# A nanobody against an ArsR family regulator

A leucine in an aspartate-rich loop was the most distinctive residue of this site, surrounded by side chains from the nanobody's framework and its complementarity-determining regions (CDRs). It belonged to the target, an ArsR family transcriptional regulator from Hymenobacteraceae. All structures and binding outcomes here were computed by a model, and none was measured in an experiment.

Target sequence: MAKESRILKALYTLATGHGNPLEARINPVEISKQTPGLSLGEVEQEIRDLDLKKWVVMERSDTLDMYCRFTPVGLQEAEKYAS

Starting nanobody: EVQLQASGGGFVQPGGSLRLSCAASGATSNVNQTGWFRQAPGKEREFVSAILFSPRITHYYADSVKGRFTISRDNSKNTVYLQMNSLRAEDTATYYCAWRLVSSSNEVRYYWGQGTQVTVSS

Structure prediction before any mutation:
């Protein structure tokens, strides 16, 4: 399974577990726990690529961690991988 | 254990320049990201700039500093710099460097320097 689809599936699972998935702010560290074989750096780079194509929004924090959340388009696309 | 020493702060007039340094001691082979934050009195700490090292090197900047500040590192990977040009009064703050290390099991550790004061005033 490609890195992108593995990360989208993990992100979808985490976001839908928290009420409104469009408002869920997900730490990539939690995504990495569901994607064995991918380093945190690889996970974060794939999320940046998803941000560039506007499927997620990356948000800075007051640490070196970045958080992400789905856009409406990205959530709709992720549903195709999660089913 | 990693210890960080930030330096290079000082007093400068608006439009001036300063170069901050962040030197790390200890084992830095697992470094995943380094960066700078700043905090003015009475305000929350805010992100300034970072370098993500792996899998490819990517540079990040807060919108308020894009085009004026440049983050870089030396070839040894032990020191990270922040070149600050076209300084404004709003850049006055204590500047903190931070390093994030990630183990092969994806364990994350954070290290912070003590900060260096930057004062921009006429």
């Amino acid at each position: 399974m490609a890195k992108e689809s593995r990360i989208l599936k993990a992100l979808y699972t985490l976001a839908t577990g928290h009420g409104n998935p469009l408002e869920a702010r997900i730490n990539p560290v939690e995504i990495s726990k569901q994607t064995p074989g991918l380093s945190l750096g690889e996970v974060e780079q794939e999320i940046r690529d998803l941000d560039l194509k506007k499927w997620v929004v990356m948000e800075r924090s007051d640490t070196l961690d970045m958080y992400c959340r789905f856009t409406p388009v990205g959530l709709q696309e992720a549903e195709k991988y999660a089913s | 254990e990693v210890q960080l020493q930030a330096s290079g702060g000082g007093f400068v007039q608006p439009g001036g320049s300063l170069r901050l340094s962040c030197a790390a001691s200890g084992a830095t082979s697992n470094v995943n990201q380094t960066g700078w934050f700043r905090q003015a009195p009475g305000k929350e700490r805010e992100f300034v700039s970072a370098i993500l090292f792996s899998p490819r090197i990517t540079h990040y900047y807060a919108d308020s500093v894009k085009g004026r500040f440049t983050i870089s590192r030396d070839n040894s990977k032990n020191t990270v710099y922040l070149q600050m040009n076209s300084l404004r009064a709003e850049d006055t703050a204590t500047y903190y460097c931070a390093w994030r290390l990630v183990s092969s099991s994806n364990e994350v550790r954070y290290y912070w320097g003590q900060g260096t004061q930057v004062t921009v005033s006429s």

Residues were numbered sequentially along each chain, without an antibody numbering scheme. That leucine, target Leu64, lay against binder Gln33, Phe37, Ala98 and Arg100, while CDR2 met a target helix bearing Gln45, Arg48 and Asp49. Each mutant was compared with the parent sequence, meaning the best design up to that point.

## CDR1 and CDR2

Under N32R, predicted affinity fell sharply. Binder Asn32 in CDR1 had only grazed target Gly41 and Glu44, and with arginine the model found no reliable arrangement of the complex. A nearby glutamate might seem to invite a positive charge, but the long side chain may have lacked room.

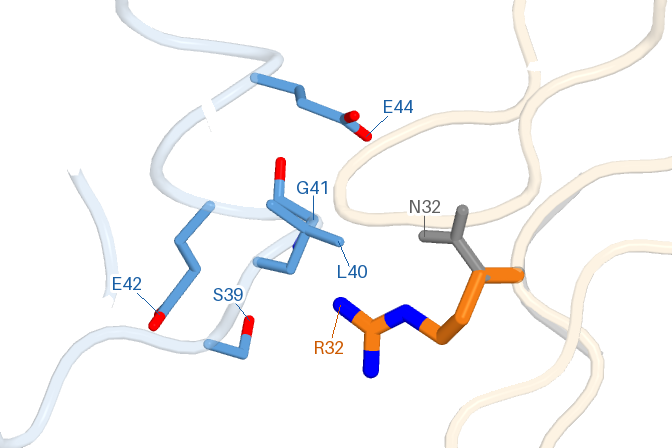
N32R laid onto the parent's pose near target Gly41 and Glu44, with the old side chain gray, the new one orange and target residues blue. These views use one predicted model apiece and draw its polar contacts as dashes; the text goes by what most predictions agree on, which may be fewer bonds.

The Q33V mutant performed worse than the parent sequence in the model. Binder Gln33 in CDR1 had hydrogen-bonded to target Arg60 and to the backbone of target Leu64, while also resting against that leucine. Valine kept only the nonpolar contact, suggesting that the amide mattered.

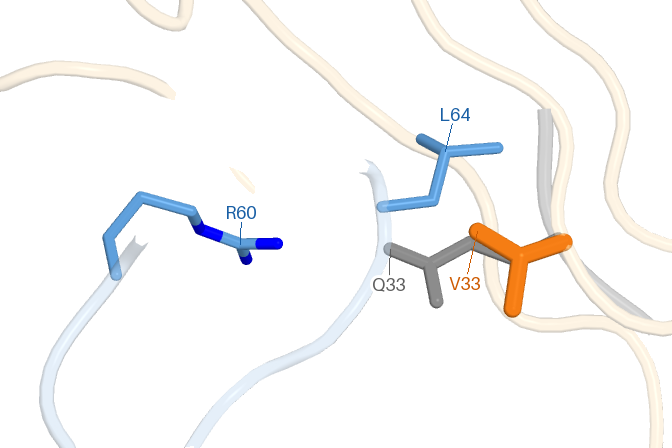
Q33V beside target Arg60 and Leu64.

In simulations, the T58S mutant bound about as favorably as the parent sequence. Binder Thr58 in CDR2 had leaned on target Arg48, whereas serine hydrogen-bonded to it. The new bond may simply have offset the lost packing.

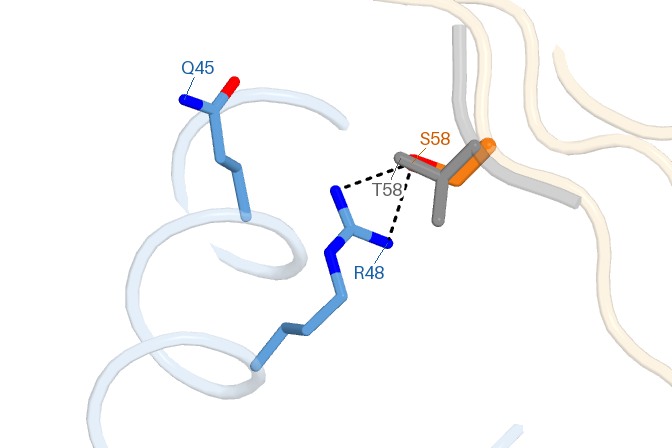
T58S beside target Gln45 and Arg48.

Scoring placed R56K roughly level with the parent sequence. Binder Arg56 in CDR2 had lain along target Gln45 and formed a salt bridge with target Asp49, but lysine held no lasting contact. The bridge apparently contributed little, as is common for ion pairs exposed to water.

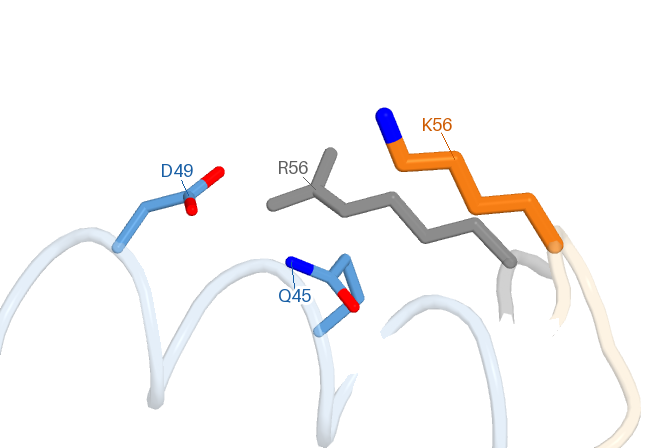
R56K beside target Gln45 and Asp49.

The T34V mutation tended to leave predicted binding alone. Binder Thr34 in CDR1 only brushed target Leu64, as did the similarly shaped valine, so the hydroxyl seemed dispensable.

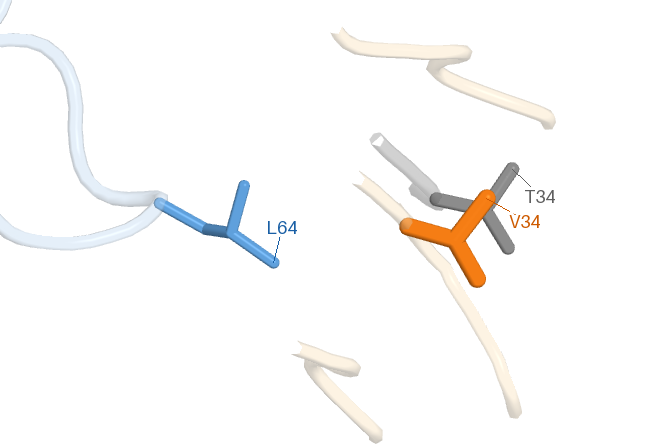
T34V beside target Leu64.

## Around target Leu64

The computed effect of R100G on binding was severely detrimental. Binder Arg100 in CDR3 had formed salt bridges with target Glu44 and Asp65 and packed against target Leu64, tying the helix to the loop. Glycine offered neither charge nor side chain, and no trustworthy complex emerged.

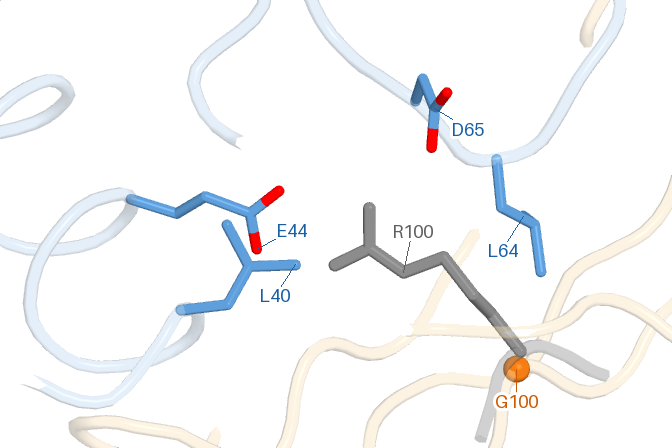
R100G laid onto the parent's pose near target Glu44, Leu64 and Asp65.

Under T34N, predicted affinity hardly moved. Asparagine, like threonine at this CDR1 position, just skimmed target Leu64. Elsewhere, binder Pro55 lost touch with target Glu42, and binder Tyr60 with target Arg48, at no evident cost.

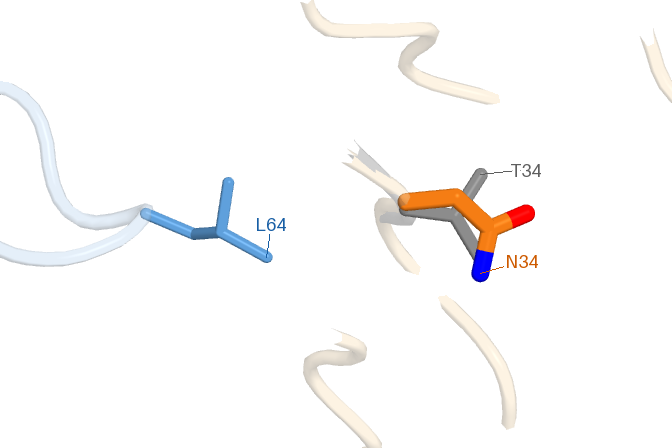
T34N beside target Leu64.

The R100W mutant performed far worse than the parent sequence in the model. Its placement on the target was uncertain. Tryptophan supplied bulk in CDR3 but could not replace arginine's salt bridges to target Glu44 and Asp65, so filling the space appeared insufficient.

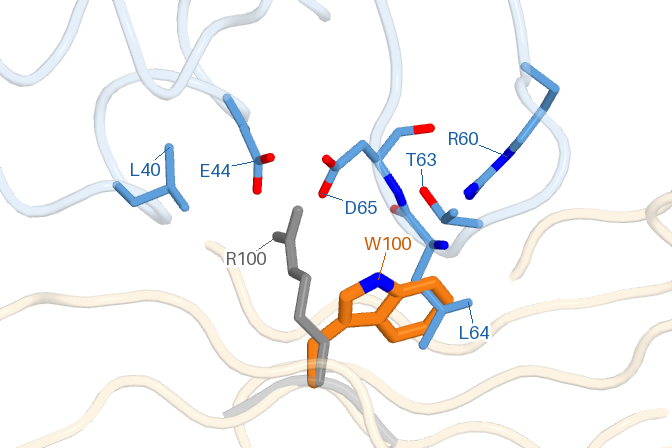
R100W laid onto the parent's pose near target Glu44, Arg60, Leu64 and Asp65.

In simulations, the A50P mutant bound much less favorably than the parent sequence. Binder Ala50, at the start of CDR2, had made only glancing contact with target Arg60 and Leu64, yet proline left no dependable binding mode. Proline lacks a backbone amide hydrogen and may have distorted the strand supporting CDR2.

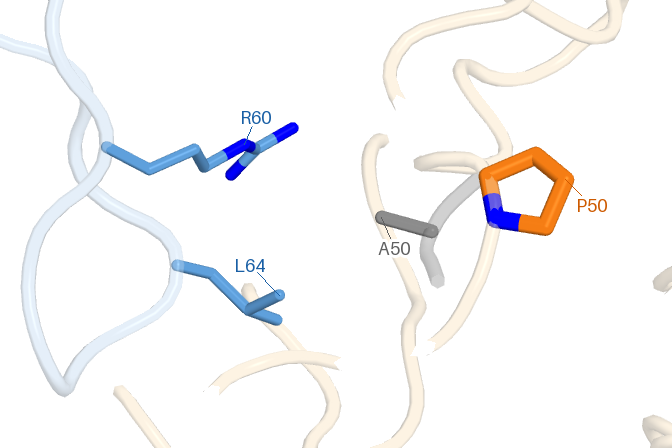
A50P laid onto the parent's pose near target Arg60 and Leu64.

Scoring put R100D far below the parent sequence. The model could not settle on a complex. Aspartate removed the CDR3 salt bridges and probably added repulsion from target Glu44 and Asp65.

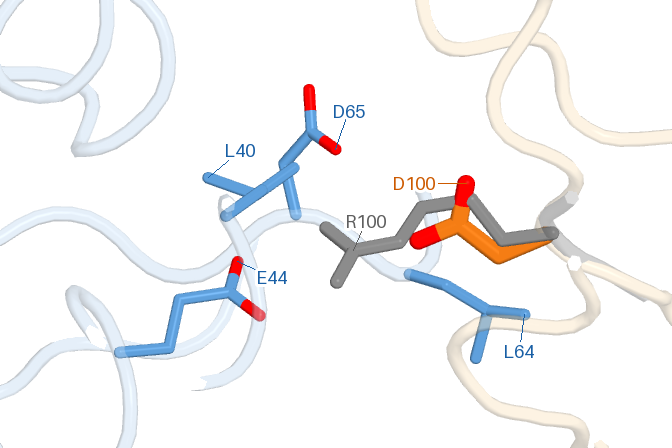
R100D laid onto the parent's pose near target Glu44, Leu64 and Asp65.

## Target Asp65 and Arg48

The Y110H mutation improved predicted binding. Binder Tyr110 in CDR3 had both hydrogen-bonded to and pressed against target Asp65. Histidine kept the hydrogen bond but packed against target Leu64 instead, so the smaller polar ring may have fitted the loop better.

Contacts also shifted in and around CDR2. Binder Leu52 came to rest on target Arg48, while binder Pro55, Thr58 and Tyr60 drew away from target Glu42, Arg48 and Met66, respectively. The Y110H mutant became the parent sequence.

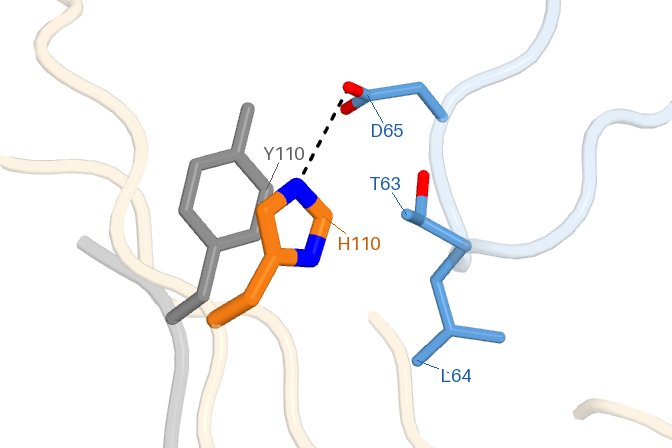
Y110H beside target Thr63, Leu64 and Asp65.

The computed effect of L52V on binding was favorable. Binder Leu52 in CDR2 had packed against target Arg48, which the shorter valine scarcely reached. Less contact did not explain the gain, though valine might have eased crowding or suited the local strand. The mutation was kept, and the parent sequence now carried Y110H/L52V.

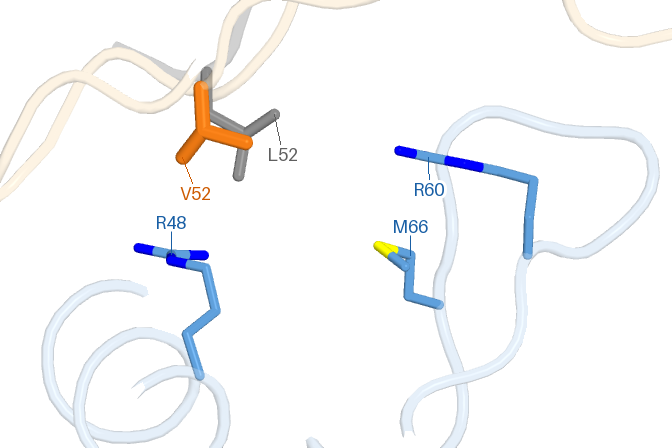
L52V beside target Arg48, Arg60 and Met66.

## The CDRs across the helix and its flanking loops

Under N32S, predicted affinity moved downward. Binder Asn32 in CDR1 had lightly touched target Glu44, whereas serine made no persistent contact, and the bridge from binder Arg56 to target Asp49 disappeared. Since serine and arginine both fared poorly, asparagine's size or its influence on CDR1 shape may have mattered.

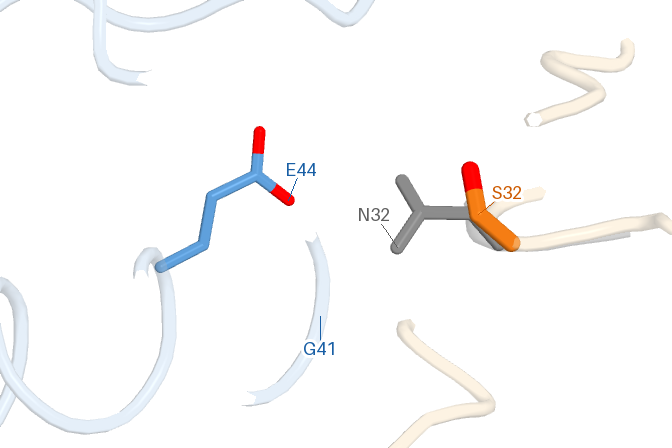
N32S beside target Gly41 and Glu44.

The Q33N mutant performed worse than the parent sequence in the model. Asparagine preserved both the packing and the backbone hydrogen bond with target Leu64 but no longer reached target Arg60. Valine had lost that same bond, which suggested that this CDR1 position needed glutamine's length as well as its amide.

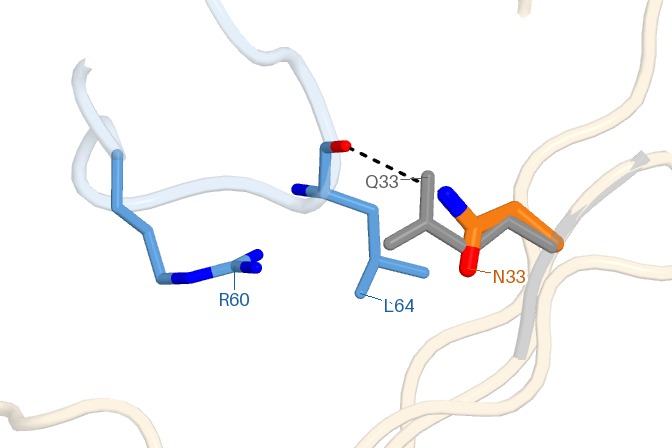
Q33N beside target Arg60 and Leu64.

In simulations, the R56G mutant bound about as well as the parent sequence. Glycine gave up the CDR2 contacts with target Gln45 and Asp49, while binder Asn32 gained a hydrogen bond to target Glu44. That bond may have compensated, but the lysine result also implied that binder Arg56 was dispensable.

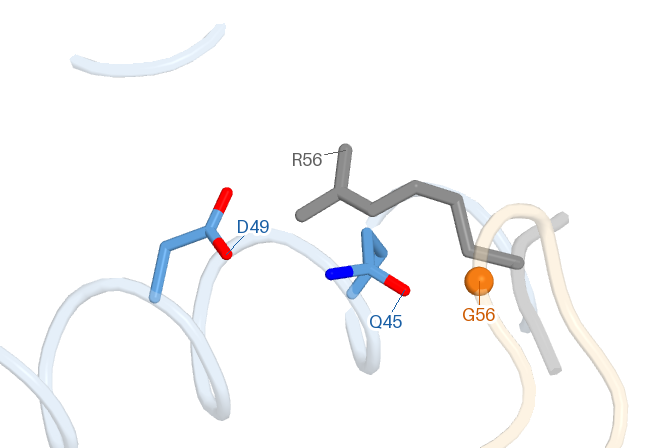
R56G beside target Gln45 and Asp49.

Scoring placed N106M below the parent sequence. Binder Asn106 in CDR3 had hydrogen-bonded to the backbone of target Leu38 and Leu40 and nestled against target Ser39 and Leu40. Methionine retained the packing and extended it to target Ser32, but lost the hydrogen bonds, and the bridge from binder Arg56 to target Asp49 also broke. Extra nonpolar contact seemed a poor exchange for satisfying the target's backbone.

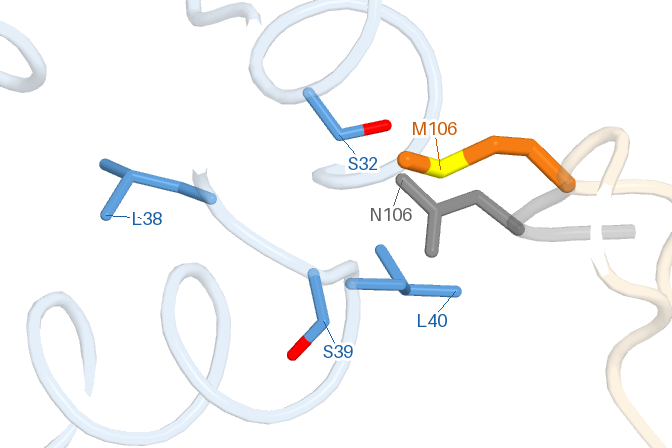
N106M beside target Ser32, Leu38, Ser39 and Leu40.

The R100N mutation greatly weakened predicted binding. Asparagine in CDR3 still touched target Leu64 and hydrogen-bonded to target Asp65, but arginine's salt bridges were gone. Binder Asn106 lost its contact with target Ser39 and its bond to the target Leu40 backbone, and binder Arg56 parted from target Asp49.

A new hydrogen bond from binder Asn32 to target Glu44 and packing of binder His110 on target Asp65 did not make up the difference. Every replacement tried at binder position 100 pointed to a need for a long, positive side chain.

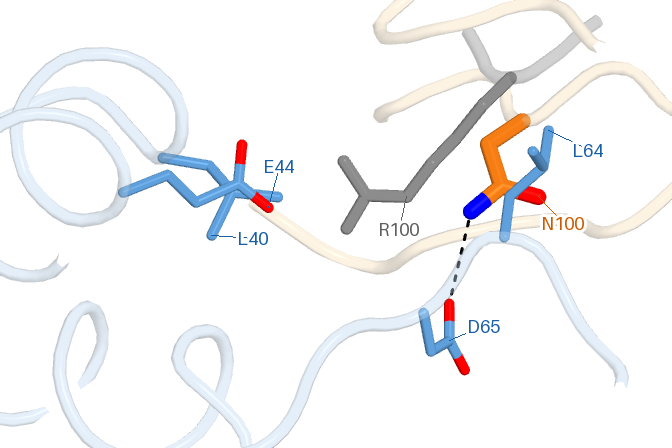
R100N beside target Glu44, Leu64 and Asp65.

The computed effect of N32R, now in the Y110H/L52V background, was again strongly detrimental. Arginine in CDR1 made no stable contact where asparagine had brushed target Glu44, and binder Asn106 slipped off target Ser39. These small changes did not account for so large a loss.

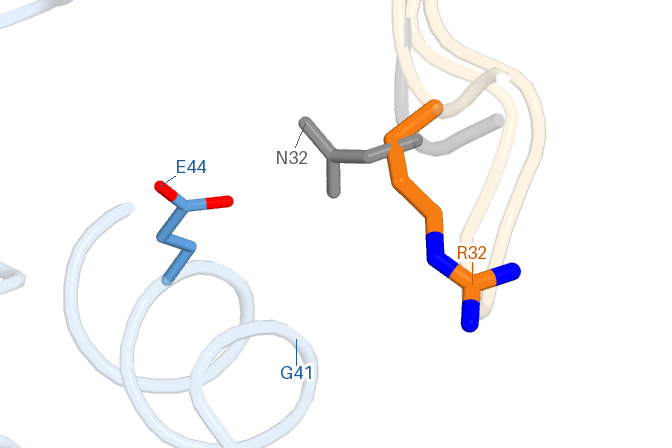
N32R beside target Gly41 and Glu44.

## The whole interface

The best design was Y110H/L52V, which was predicted to bind far better than the starting nanobody and had a confidently modelled interface. In this model, binder His110 hydrogen-bonded to target Asp65 and packed against target Thr63.

Final nanobody: EVQLQASGGGFVQPGGSLRLSCAASGATSNVNQTGWFRQAPGKEREFVSAIVFSPRITHYYADSVKGRFTISRDNSKNTVYLQMNSLRAEDTATYYCAWRLVSSSNEVRHYWGQGTQVTVSS

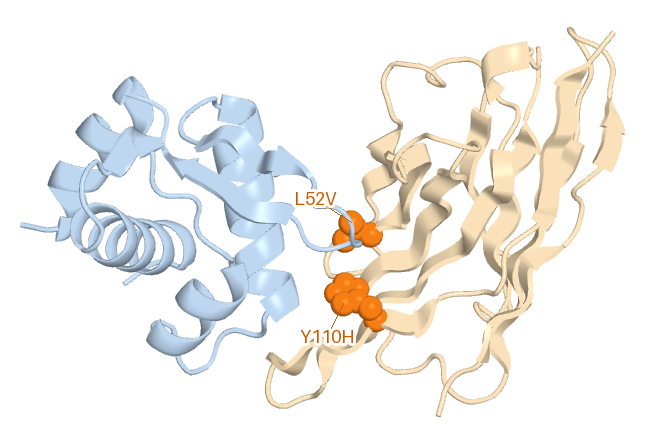
The final complex, with the target pale blue, the binder pale orange and the side chains changed by Y110H/L52V as orange spheres.

The predictions favored a binder that surrounded target Leu64 and satisfied the polar groups nearby. Binder Arg100 supplied the reach and charge to join target Glu44 and Asp65, binder Gln33 supplied an amide spanning target Arg60 and the Leu64 backbone, and binder Asn106 bonded to the backbone of target Leu38 and Leu40. Framework Phe37, Arg45, Phe47 and Trp112 of the binder also held the target's Arg60 to Leu64 stretch, although they were never varied.

The model preferred the smaller histidine and valine at binder positions 110 and 52, and asparagine at 32, while tolerating the changes tried at 34, 56 and 58. It argued against replacing binder Arg100, shortening binder Gln33, trading the hydrogen bonds of binder Asn106 for nonpolar bulk, or putting proline at binder position 50 or either arginine or serine at 32.